Editing a minibinder against a Bacillota superoxide dismutase domain protein

A tryptophan on a β-strand is the landmark of this site. It belongs to our target, a superoxide dismutase copper/zinc binding domain-containing protein from Bacillota. The structures are computed, as is the direction of every binding change, and no measurement confirms them.

Target sequence: MTDHHTDNSYENPGRLYLETALSQMPAAYAELMGNPGTGEINGMVRFYPIGAGVLVNAEIYGLPVSTVPCGSEIFGFHIHEGHSCTGDSSDPYANAGAHYNPALCPHPAHEGDLPPLFGNNGSAWMMYYTDRFRVPDIIGKTVIIHSSPDDFSTQPAGHSGTKIACGTIHSV

Starting binder, 63 residues: MLVLPLPFGVVIIVDDDDNIEYEQPPDSDYRVEIDSLPDINIVSIYDEDDDLLGVVYLPKRRR

In silico complex, binder last:
């Protein structure tokens, strides 16, 4: 059975173009998962071509929750050049490589430098529009969540701490 | 014009000059805050306990 989406009567004539952006199929996605030490982290990052750019939507669960006063629940969030969520004992995602950076800019001006995730009791939701890349440019690359806030100035990765979750970007 | 229907019943509307507004159900428990800065619109959505639930980052389209 197939149901077709019908126009919503809330819209006025001047607003008829991207009626239900998030209800459309994304052009790409990454399923993020933690490693054995952070195994509760899971979620989806979806990529929607909009105009000349990309709308990035992240919905993440199981993020660390601080148990100390004044503890941070802000996590660095980046697209990396590498194609694999693998690594070694010191960095479980070492093979994700460096931030996606075809224009060869310093952090925080890499194409893969995204706004951070703000945890709320282990959940984070964010949306970010960028024209710094198109969806085909990032297929096969990786999305990484870091353990600490991106400071948006320290090279090469904003002093974001260890990598705690990863997902490979797949075309839909 | 960009229309972004978000979870939580919030709809973000951005016109071609990057002016931004939102709509939400009148009985919503969520608080929406818009910060319109020179180069970006930022929308923050807070739950009823005033904890940050989600953020939307919309760089302004200049040129």
């Amino acid at each position: 059975m197939t149901d077709h989406h019908t126009d919503n009567s809330y819209e006025n004539p001047g607003r008829l173009y991207l009626e239900t952006a998030l209800s459309q199929m994304p052009a790409a996605y990454a399923e993020l998962m933690g490693n054995p030490g952070t195994g509760e982290i899971n979620g989806m990052v979806r990529f929607y071509p909009i105009g000349a750019g990309v709308l990035v939507n992240a919905e993440i669960y199981g993020l660390p929750v601080s148990t100390v006063p004044c503890g941070s629940e802000i996590f660095g969030f980046h697209i990396h050049e590498g194609h694999s969520c693998t690594g070694d004992s010191s960095d479980p995602y070492a093979n994700a490589g460096a931030h996606y950076n075809p224009a060869l800019c310093p952090h925080p001006a890499h194409e893969g430098d995204l706004p951070p995730l703000f945890g709320n009791n282990g959940s984070a939701w964010m949306m970010y529009y960028t024209d710094r890349f198109r969806v085909p440019d990032i297929i096969g690359k990786t999305v990484i969540i870091h353990s600490s806030p991106d400071d948006f100035s320290t090279q090469p990765a904003g002093h974001s701490g260890t990598k705690i979750a990863c997902g490979t970007i797949h075309s839909v | 014009m960009l229309v972004l229907p978000l979870p939580f019943g919030v709809v973000i509307i951005v016109d071609d000059d990057d002016n931004i507004e939102y709509e939400q159900p009148p009985d919503s428990d969520y608080r929406v805050e818009i910060d319109s800065l020179p180069d970006i619109n930022i929308v923050s959505i807070y739950d009823e306990d005033d904890d940050l639930l989600g953020v939307v980052y919309l760089p302004k389209r200049r040129r």

That tryptophan is W125. Throughout, such labels denote target residues, while edits and numbered positions belong to the binder. The binder's sixth strand pairs with the target's backbone from W125 to Y129, and its first strand lays side chains against Y17, W125 and M127. Each mutant is compared with the baseline, the best design so far.

1. Problem: Do M to R at position 1, Y to F at 57 and L to E at 58 compromise recognition of the target? The tyrosine rests against P115, M126 and Y128, while the methionine grazes Y17 and the leucine Y129. Solution: Yes, predicted recognition is severely compromised. No reliable complex emerges, so we cannot separate the lost hydroxyl from the new charges.

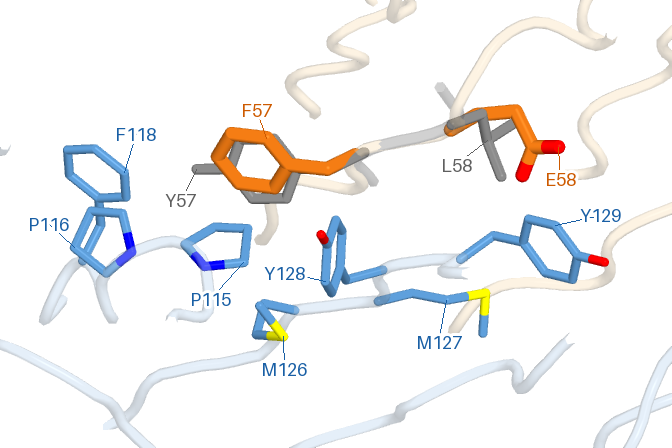
Edits at 57 and 58, laid onto the baseline pose near M126 to Y129, with old side chains gray, new ones orange and target residues blue. Here and below, any dashes link polar atoms that lie close in one sampled model; the text follows the consensus of the predictions, so the two can differ.

2. Problem: Assess whether L to F at position 6, D to E at 51, L to T at 52 and L to M at 58 damage binding. Position 6 contacts W125 and M127, and 52 contacts F118; 51 brushes N120, and 58 brushes Y129. Solution: They do; predicted binding suffers. Position 52 gains a backbone hydrogen bond to N120 and 58 settles against Y129, but the phenylalanine misses M127, a loss that may outweigh those gains.

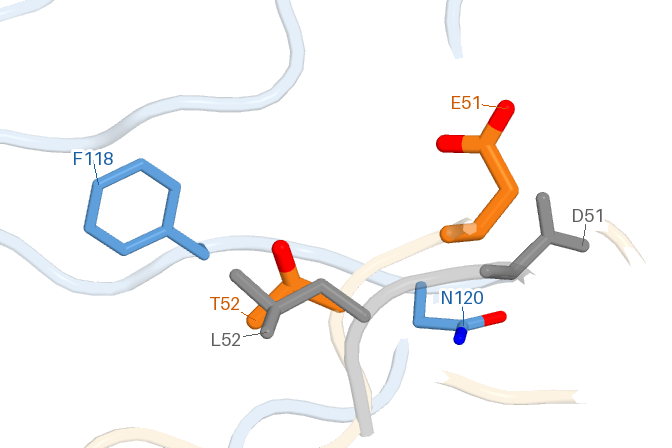
L to T at 52 and D to E at 51, beside F118 and N120.

3. Problem: P to S at position 5, L to Y at 6, P to K at 7 and V to F at 55: keep or toss? Position 5 has no steady partner, 6 covers W125 and M127, 7 touches W125, and 55 pairs its backbone with both. Solution: Toss; modelled binding worsens. The lysine forms a salt bridge with E59 and the phenylalanine reaches F118, but 6 and 7 abandon their hydrophobic partners, probably a poor exchange.

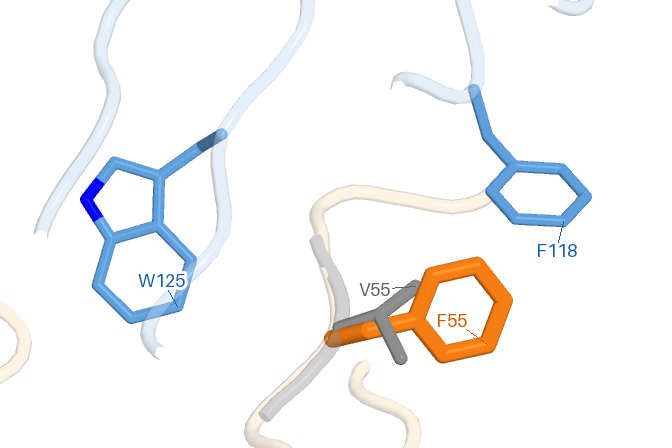
V to F at 55, with F118 and W125.

4. Problem: Would P to V at position 7, L to G at 52, Y to V at 57 and P to A at 59 tighten or loosen the grip? The old residues meet W125, F118, the P115/M126/Y128 patch and Y129, respectively. Solution: Loosen it greatly, by prediction. The binder cannot be placed with confidence, plausibly because so much nonpolar surface disappears at once.

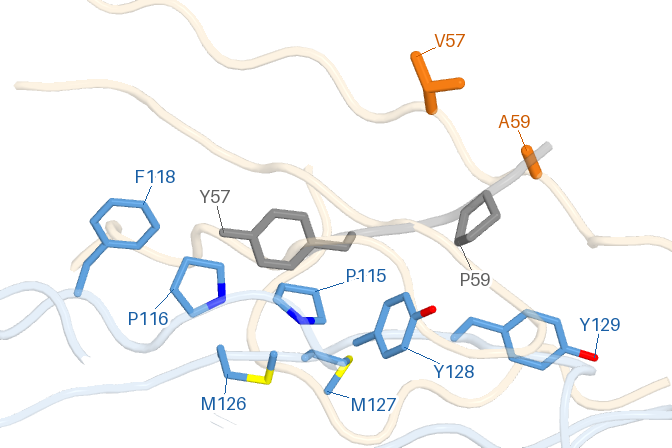
Y to V at 57 and P to A at 59, superimposed on the baseline pose near P115, Y128 and Y129.

5. Problem: Suppose we introduce P to R at position 7, I to L at 13, G to K at 54 and P to V at 59. What happens to binding? The prolines touch W125 and Y129, the glycine skims W125, and 13 has no steady contact. Solution: It is expected to weaken sharply. The docking is again uncertain; long cationic side chains may suit the surroundings of W125 poorly.

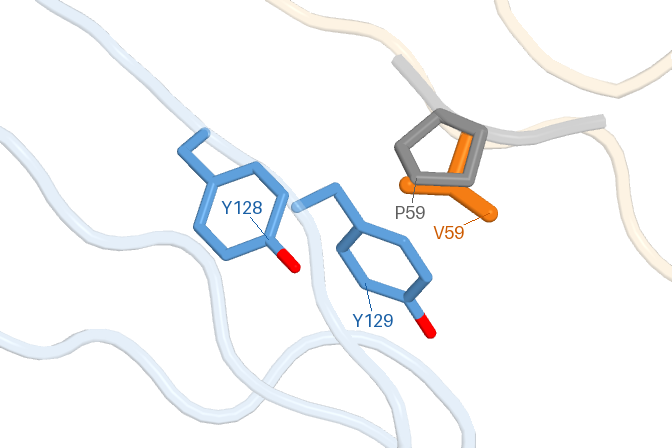
P to V at 59, superimposed on the baseline pose beside Y128 and Y129.

6. Problem: Do L to Y at position 2, D to T at 51 and V to A at 55 compromise recognition? Positions 2 and 51 lightly touch I50 and N120, and 55 hydrogen-bonds through its backbone to W125 and M127. Solution: Yes, badly, in the prediction. The binder shifts, gaining contacts with R15, E19, L55 and N120 but losing the bond from 55 to W125. Alanine favors strands less than valine does, which may loosen the pairing.

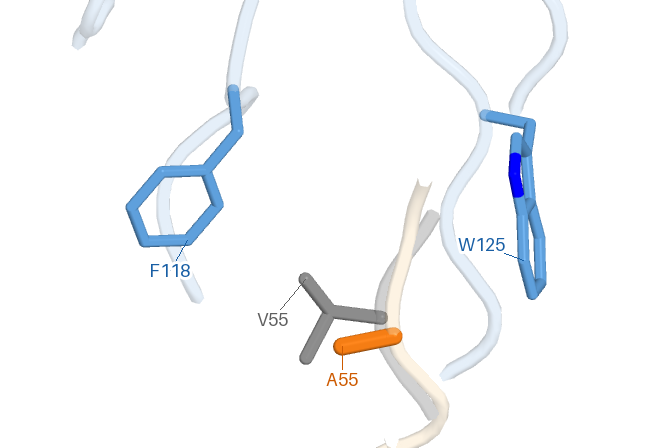
V to A at 55, near F118 and W125.

7. Problem: Assess whether P to R at position 5, D to R at 29 and Y to W at 57 damage binding. Only the tyrosine has steady partners: P115, M126 and Y128, plus backbone bonds to M127 and Y129. Solution: They don't; predicted binding improves, and this mutant becomes the baseline. The larger ring keeps those partners and adds F118. The arginine at 5 forms a salt bridge with E19 and a backbone bond to T20 that proline, lacking an amide hydrogen, could not donate. Position 4 also gains L55, while 29 stays unengaged. Both 5 and 57 plausibly help.

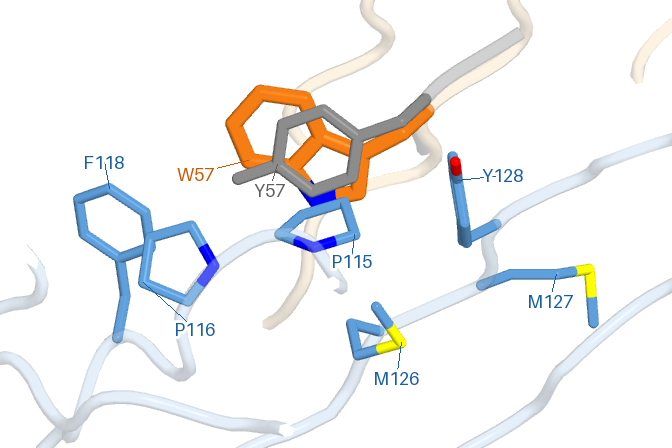
Y to W at 57, among P115, F118, M126 and Y128.

8. Problem: R to P at position 5, S to D at 36, L to F at 37 and V to I at 55: keep or toss? The arginine engages E19, T20 and A21, and the valine pairs with W125 and M127; the others lack steady partners. Solution: Toss; computed binding worsens. Isoleucine keeps the pairing and reaches F118, but proline forfeits all the arginine's contacts, a likely cost.

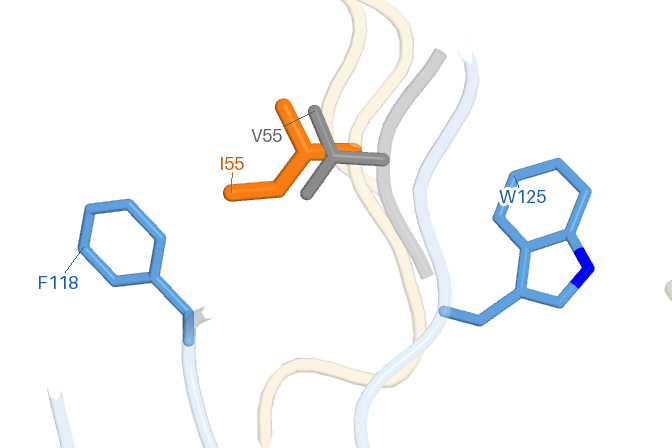
V to I at 55, alongside F118 and W125.

9. Problem: Would R to K at position 5, D to V at 51 and V to E at 55 tighten or loosen the grip? These positions supply the E19 salt bridge, a glancing touch on N120 and strand pairing. Solution: Loosen it considerably, the model suggests. Lysine keeps the charge but only brushes L22, and position 8 loses W125. The glutamate retains the pairing but presses a charge against F118, which is probably unfavorable.

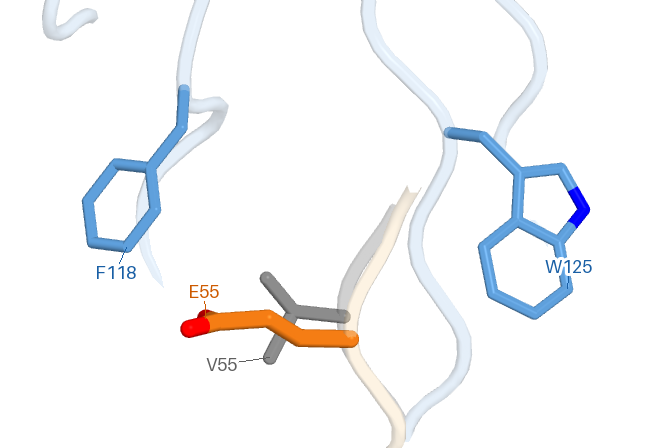
V to E at 55, next to F118 and W125.

10. Problem: Suppose we introduce M to P at position 1, D to E at 16, V to T at 55 and R to K at 61. What happens? Position 1 makes backbone bonds to L16 and L18, and 55 to W125 and M127; 16 grazes R15, and 61 grazes D131. Solution: Predicted binding improves, and all four edits enter the baseline. Threonine, β-branched and about valine's size, keeps the pairing, while the other three lose their contacts. The contacts do not explain this gain.

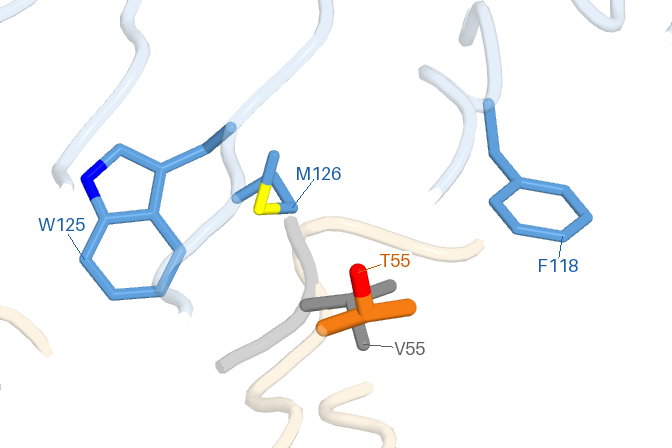
V to T at 55, with F118, W125 and M126.

11. Problem: Do R to L at position 5, Q to M at 24, L to Y at 52 and P to A at 59 compromise recognition? The arginine bridges to E19, 52 meets F118 and N120, 59 now leans on Y128, and 24 is unengaged. Solution: Yes, predicted recognition falls steeply. Tyrosine preserves the contacts at 52, but leucine trades the salt bridge for contact with T20, and alanine trades Y128 for a backbone bond to Y129. Either trade could be costly.

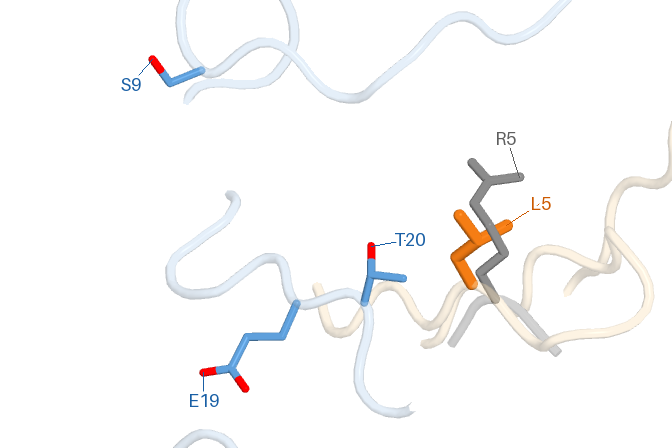
R to L at 5, near E19 and T20.

12. Problem: Assess whether F to L at position 8, Q to E at 24 and R to K at 62 damage binding. Only the phenylalanine has a steady partner, W125. Solution: They do; modelled binding suffers heavily. None of the new residues holds the target. Leucine's failure to reach W125 suggests that position 8 needs a broad aromatic face, though the other edits may contribute.

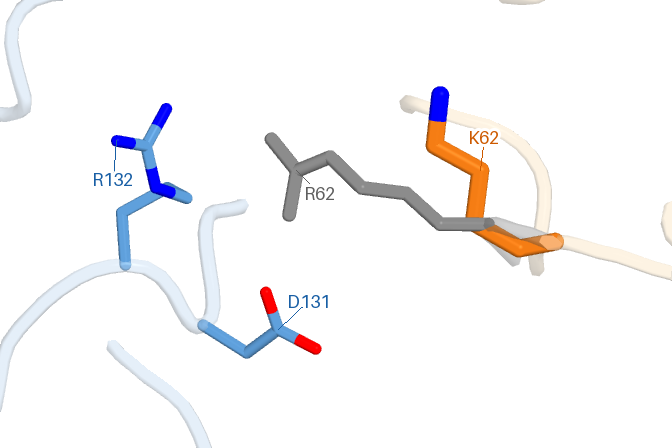
R to K at 62, with D131 and R132.

13. Problem: L to V at position 2, Q to N at 24 and D to E at 47: keep or toss? Position 2 skims I50, 47 skims N120, and 24 has no steady contact. Solution: Toss; predicted binding worsens. Valine finds L18, but 47 leaves N120 and position 4 loses L55, hinting that the first strand sits less snugly.

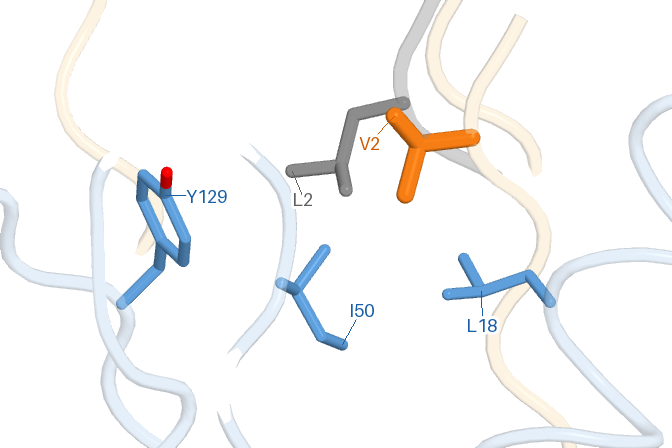
L to V at 2, among L18, I50 and Y129.

14. Problem: Would P to M at position 1, F to W at 8 and D to H at 39 tighten or loosen the grip? The phenylalanine lies against W125, and the other two are unengaged. Solution: Tighten it, by prediction, so this mutant is the new baseline. The restored methionine rests on R15 and tryptophan keeps W125, although 56 loses that partner and 39 remains free. A wider ring and an engaged chain end may both help.

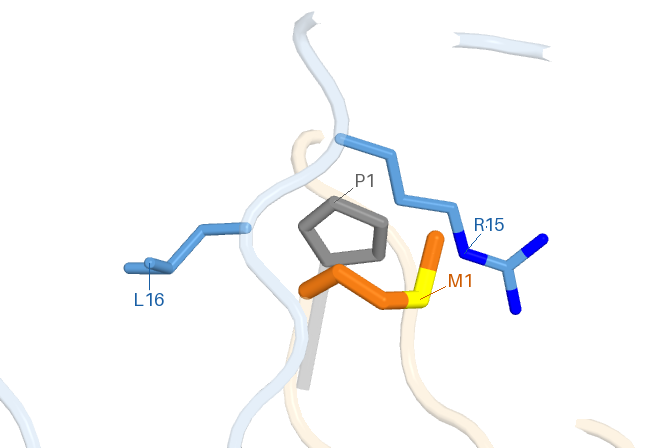
P to M at 1, beside R15 and L16.

15. Problem: Suppose we introduce L to M at position 2, E to D at 16 and R to P at 62. What happens? Position 2 brushes L18 and I50, 16 brushes R15, and 62 has no steady partner. Solution: Probably little change in predicted binding, and the baseline stays. Methionine reaches Y129 while aspartate leaves R15, small changes at the rim that may cancel or matter little.

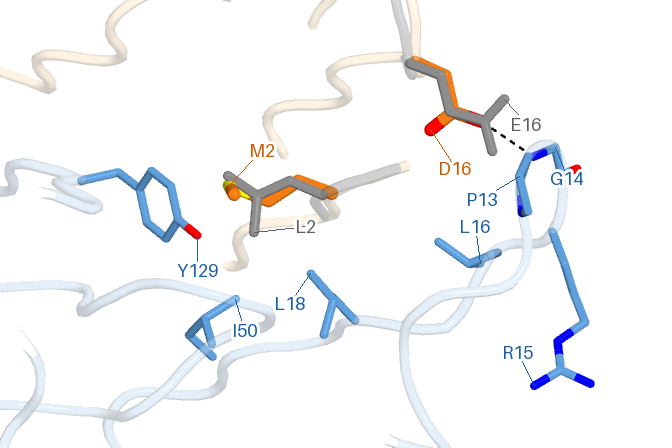
L to M at 2 and E to D at 16, near R15, L18, I50 and Y129.

16. Problem: Do V to T at position 3, L to A at 6 and L to D at 52 compromise recognition? The valine lightly touches Y17 to E19, 6 covers M127, and 52 meets F118 and N120. Solution: Yes, modelled recognition is compromised. The binder moves: 3 drifts toward A21 and L22, 6 swaps M127 for W125, and 57 loses M126. Aspartate keeps the contacts at 52, but a charge probably suits F118 less than leucine does.

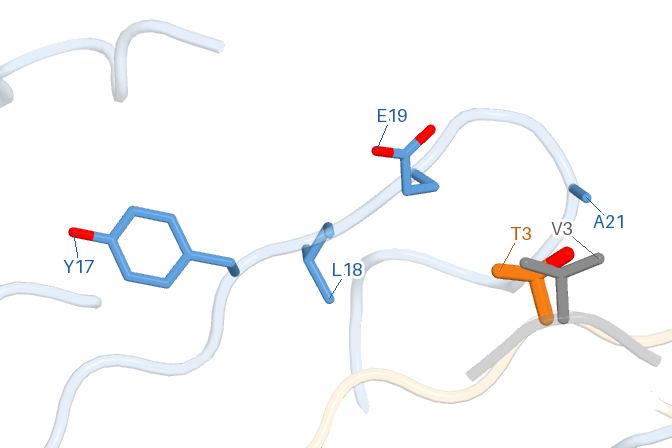
V to T at 3, alongside Y17, L18, E19 and A21.

17. Problem: Assess whether V to K at position 3, T to F at 55 and P to Y at 59 damage binding. Position 3 grazes Y17 to E19, 55 pairs with W125 and M127, and 59 contacts Y128. Solution: They do; predicted binding suffers greatly. Lysine gains a backbone bond to T20 and tyrosine keeps Y128. The phenylalanine spreads over P115, F118 and M126, while 57 loses P116 and M126 and 4 loses L55. The rings at 55 and 57 appear to compete for one patch.

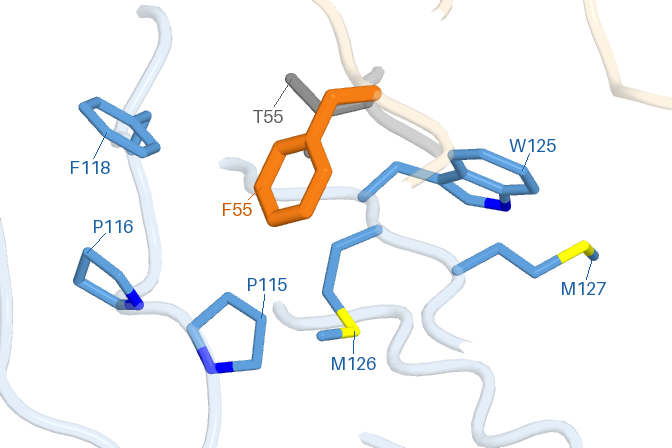
T to F at 55, facing P115, F118 and M126.

18. Problem: R to H at position 5, P to F at 7 and W to Y at 57: keep or toss? The arginine bridges to E19, the proline touches W125, and the tryptophan spans P115, P116, F118, M126 and Y128. Solution: Toss; computed binding is far worse. Histidine touches E19 without a salt bridge, phenylalanine turns to L22, and tyrosine misses P116 and F118. All three losses could contribute.

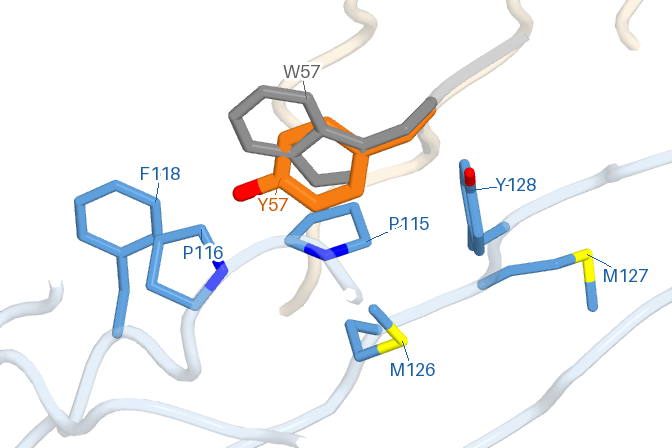
W to Y at 57, among P115, P116, F118, M126 and Y128.

19. Problem: Would L to V at position 2, V to A at 56 and W to F at 57 tighten or loosen the grip? Position 2 skims L18 and I50, 56 contacts M127, and 57 covers its broad patch. Solution: Loosen it, the prediction says. Alanine keeps M127, but 2 leaves L18 and 4 leaves L55. Phenylalanine misses P116 and F118, again suggesting that a single ring is too small to span the patch.

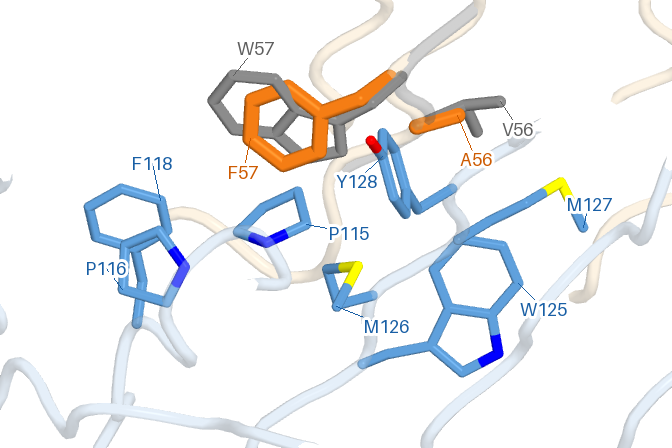
W to F at 57 and V to A at 56, near P116, F118 and M127.

The best design is mutant 14, which also inherits edits from mutants 7 and 10. Its modelled interface is confident, and its predicted binding is far better than the start's.

Final sequence: MLVLRLPWGVVIIVDEDDNIEYEQPPDSRYRVEIDSLPHINIVSIYDEDDDLLGTVWLPKKRR

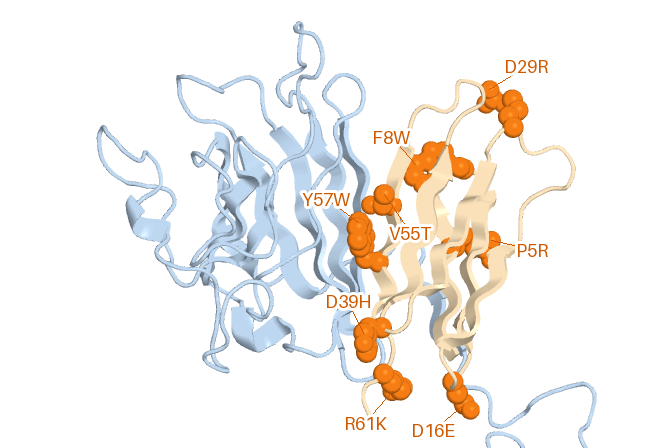
The final complex, target pale blue and binder pale orange, with side chains that differ from the start as orange spheres.

What does this target want? Since edits always come in groups, each preference is an inference. The predictions favor a binder strand that pairs with W125, M127 and Y129 through positions 55 and 57. At 55 they favor a compact β-branched residue, threonine or valine, and at 57 a tryptophan spanning P115, P116, F118, M126 and Y128. They favor nonpolar cover around that strand: proline at 7 and an aromatic ring at 8 for W125, leucines at 4 and 6 and valine at 56 for M127, leucine at 52 for F118, and proline at 59 for Y128. At the edge, they favor arginine at 5 for E19, and perhaps methionine at 1 for R15.

The predictions argue against enlarging or shrinking 55, shrinking the rings at 8 and 57, replacing the prolines at 7 and 59, putting charges against F118, or exchanging the arginine at 5, even for lysine.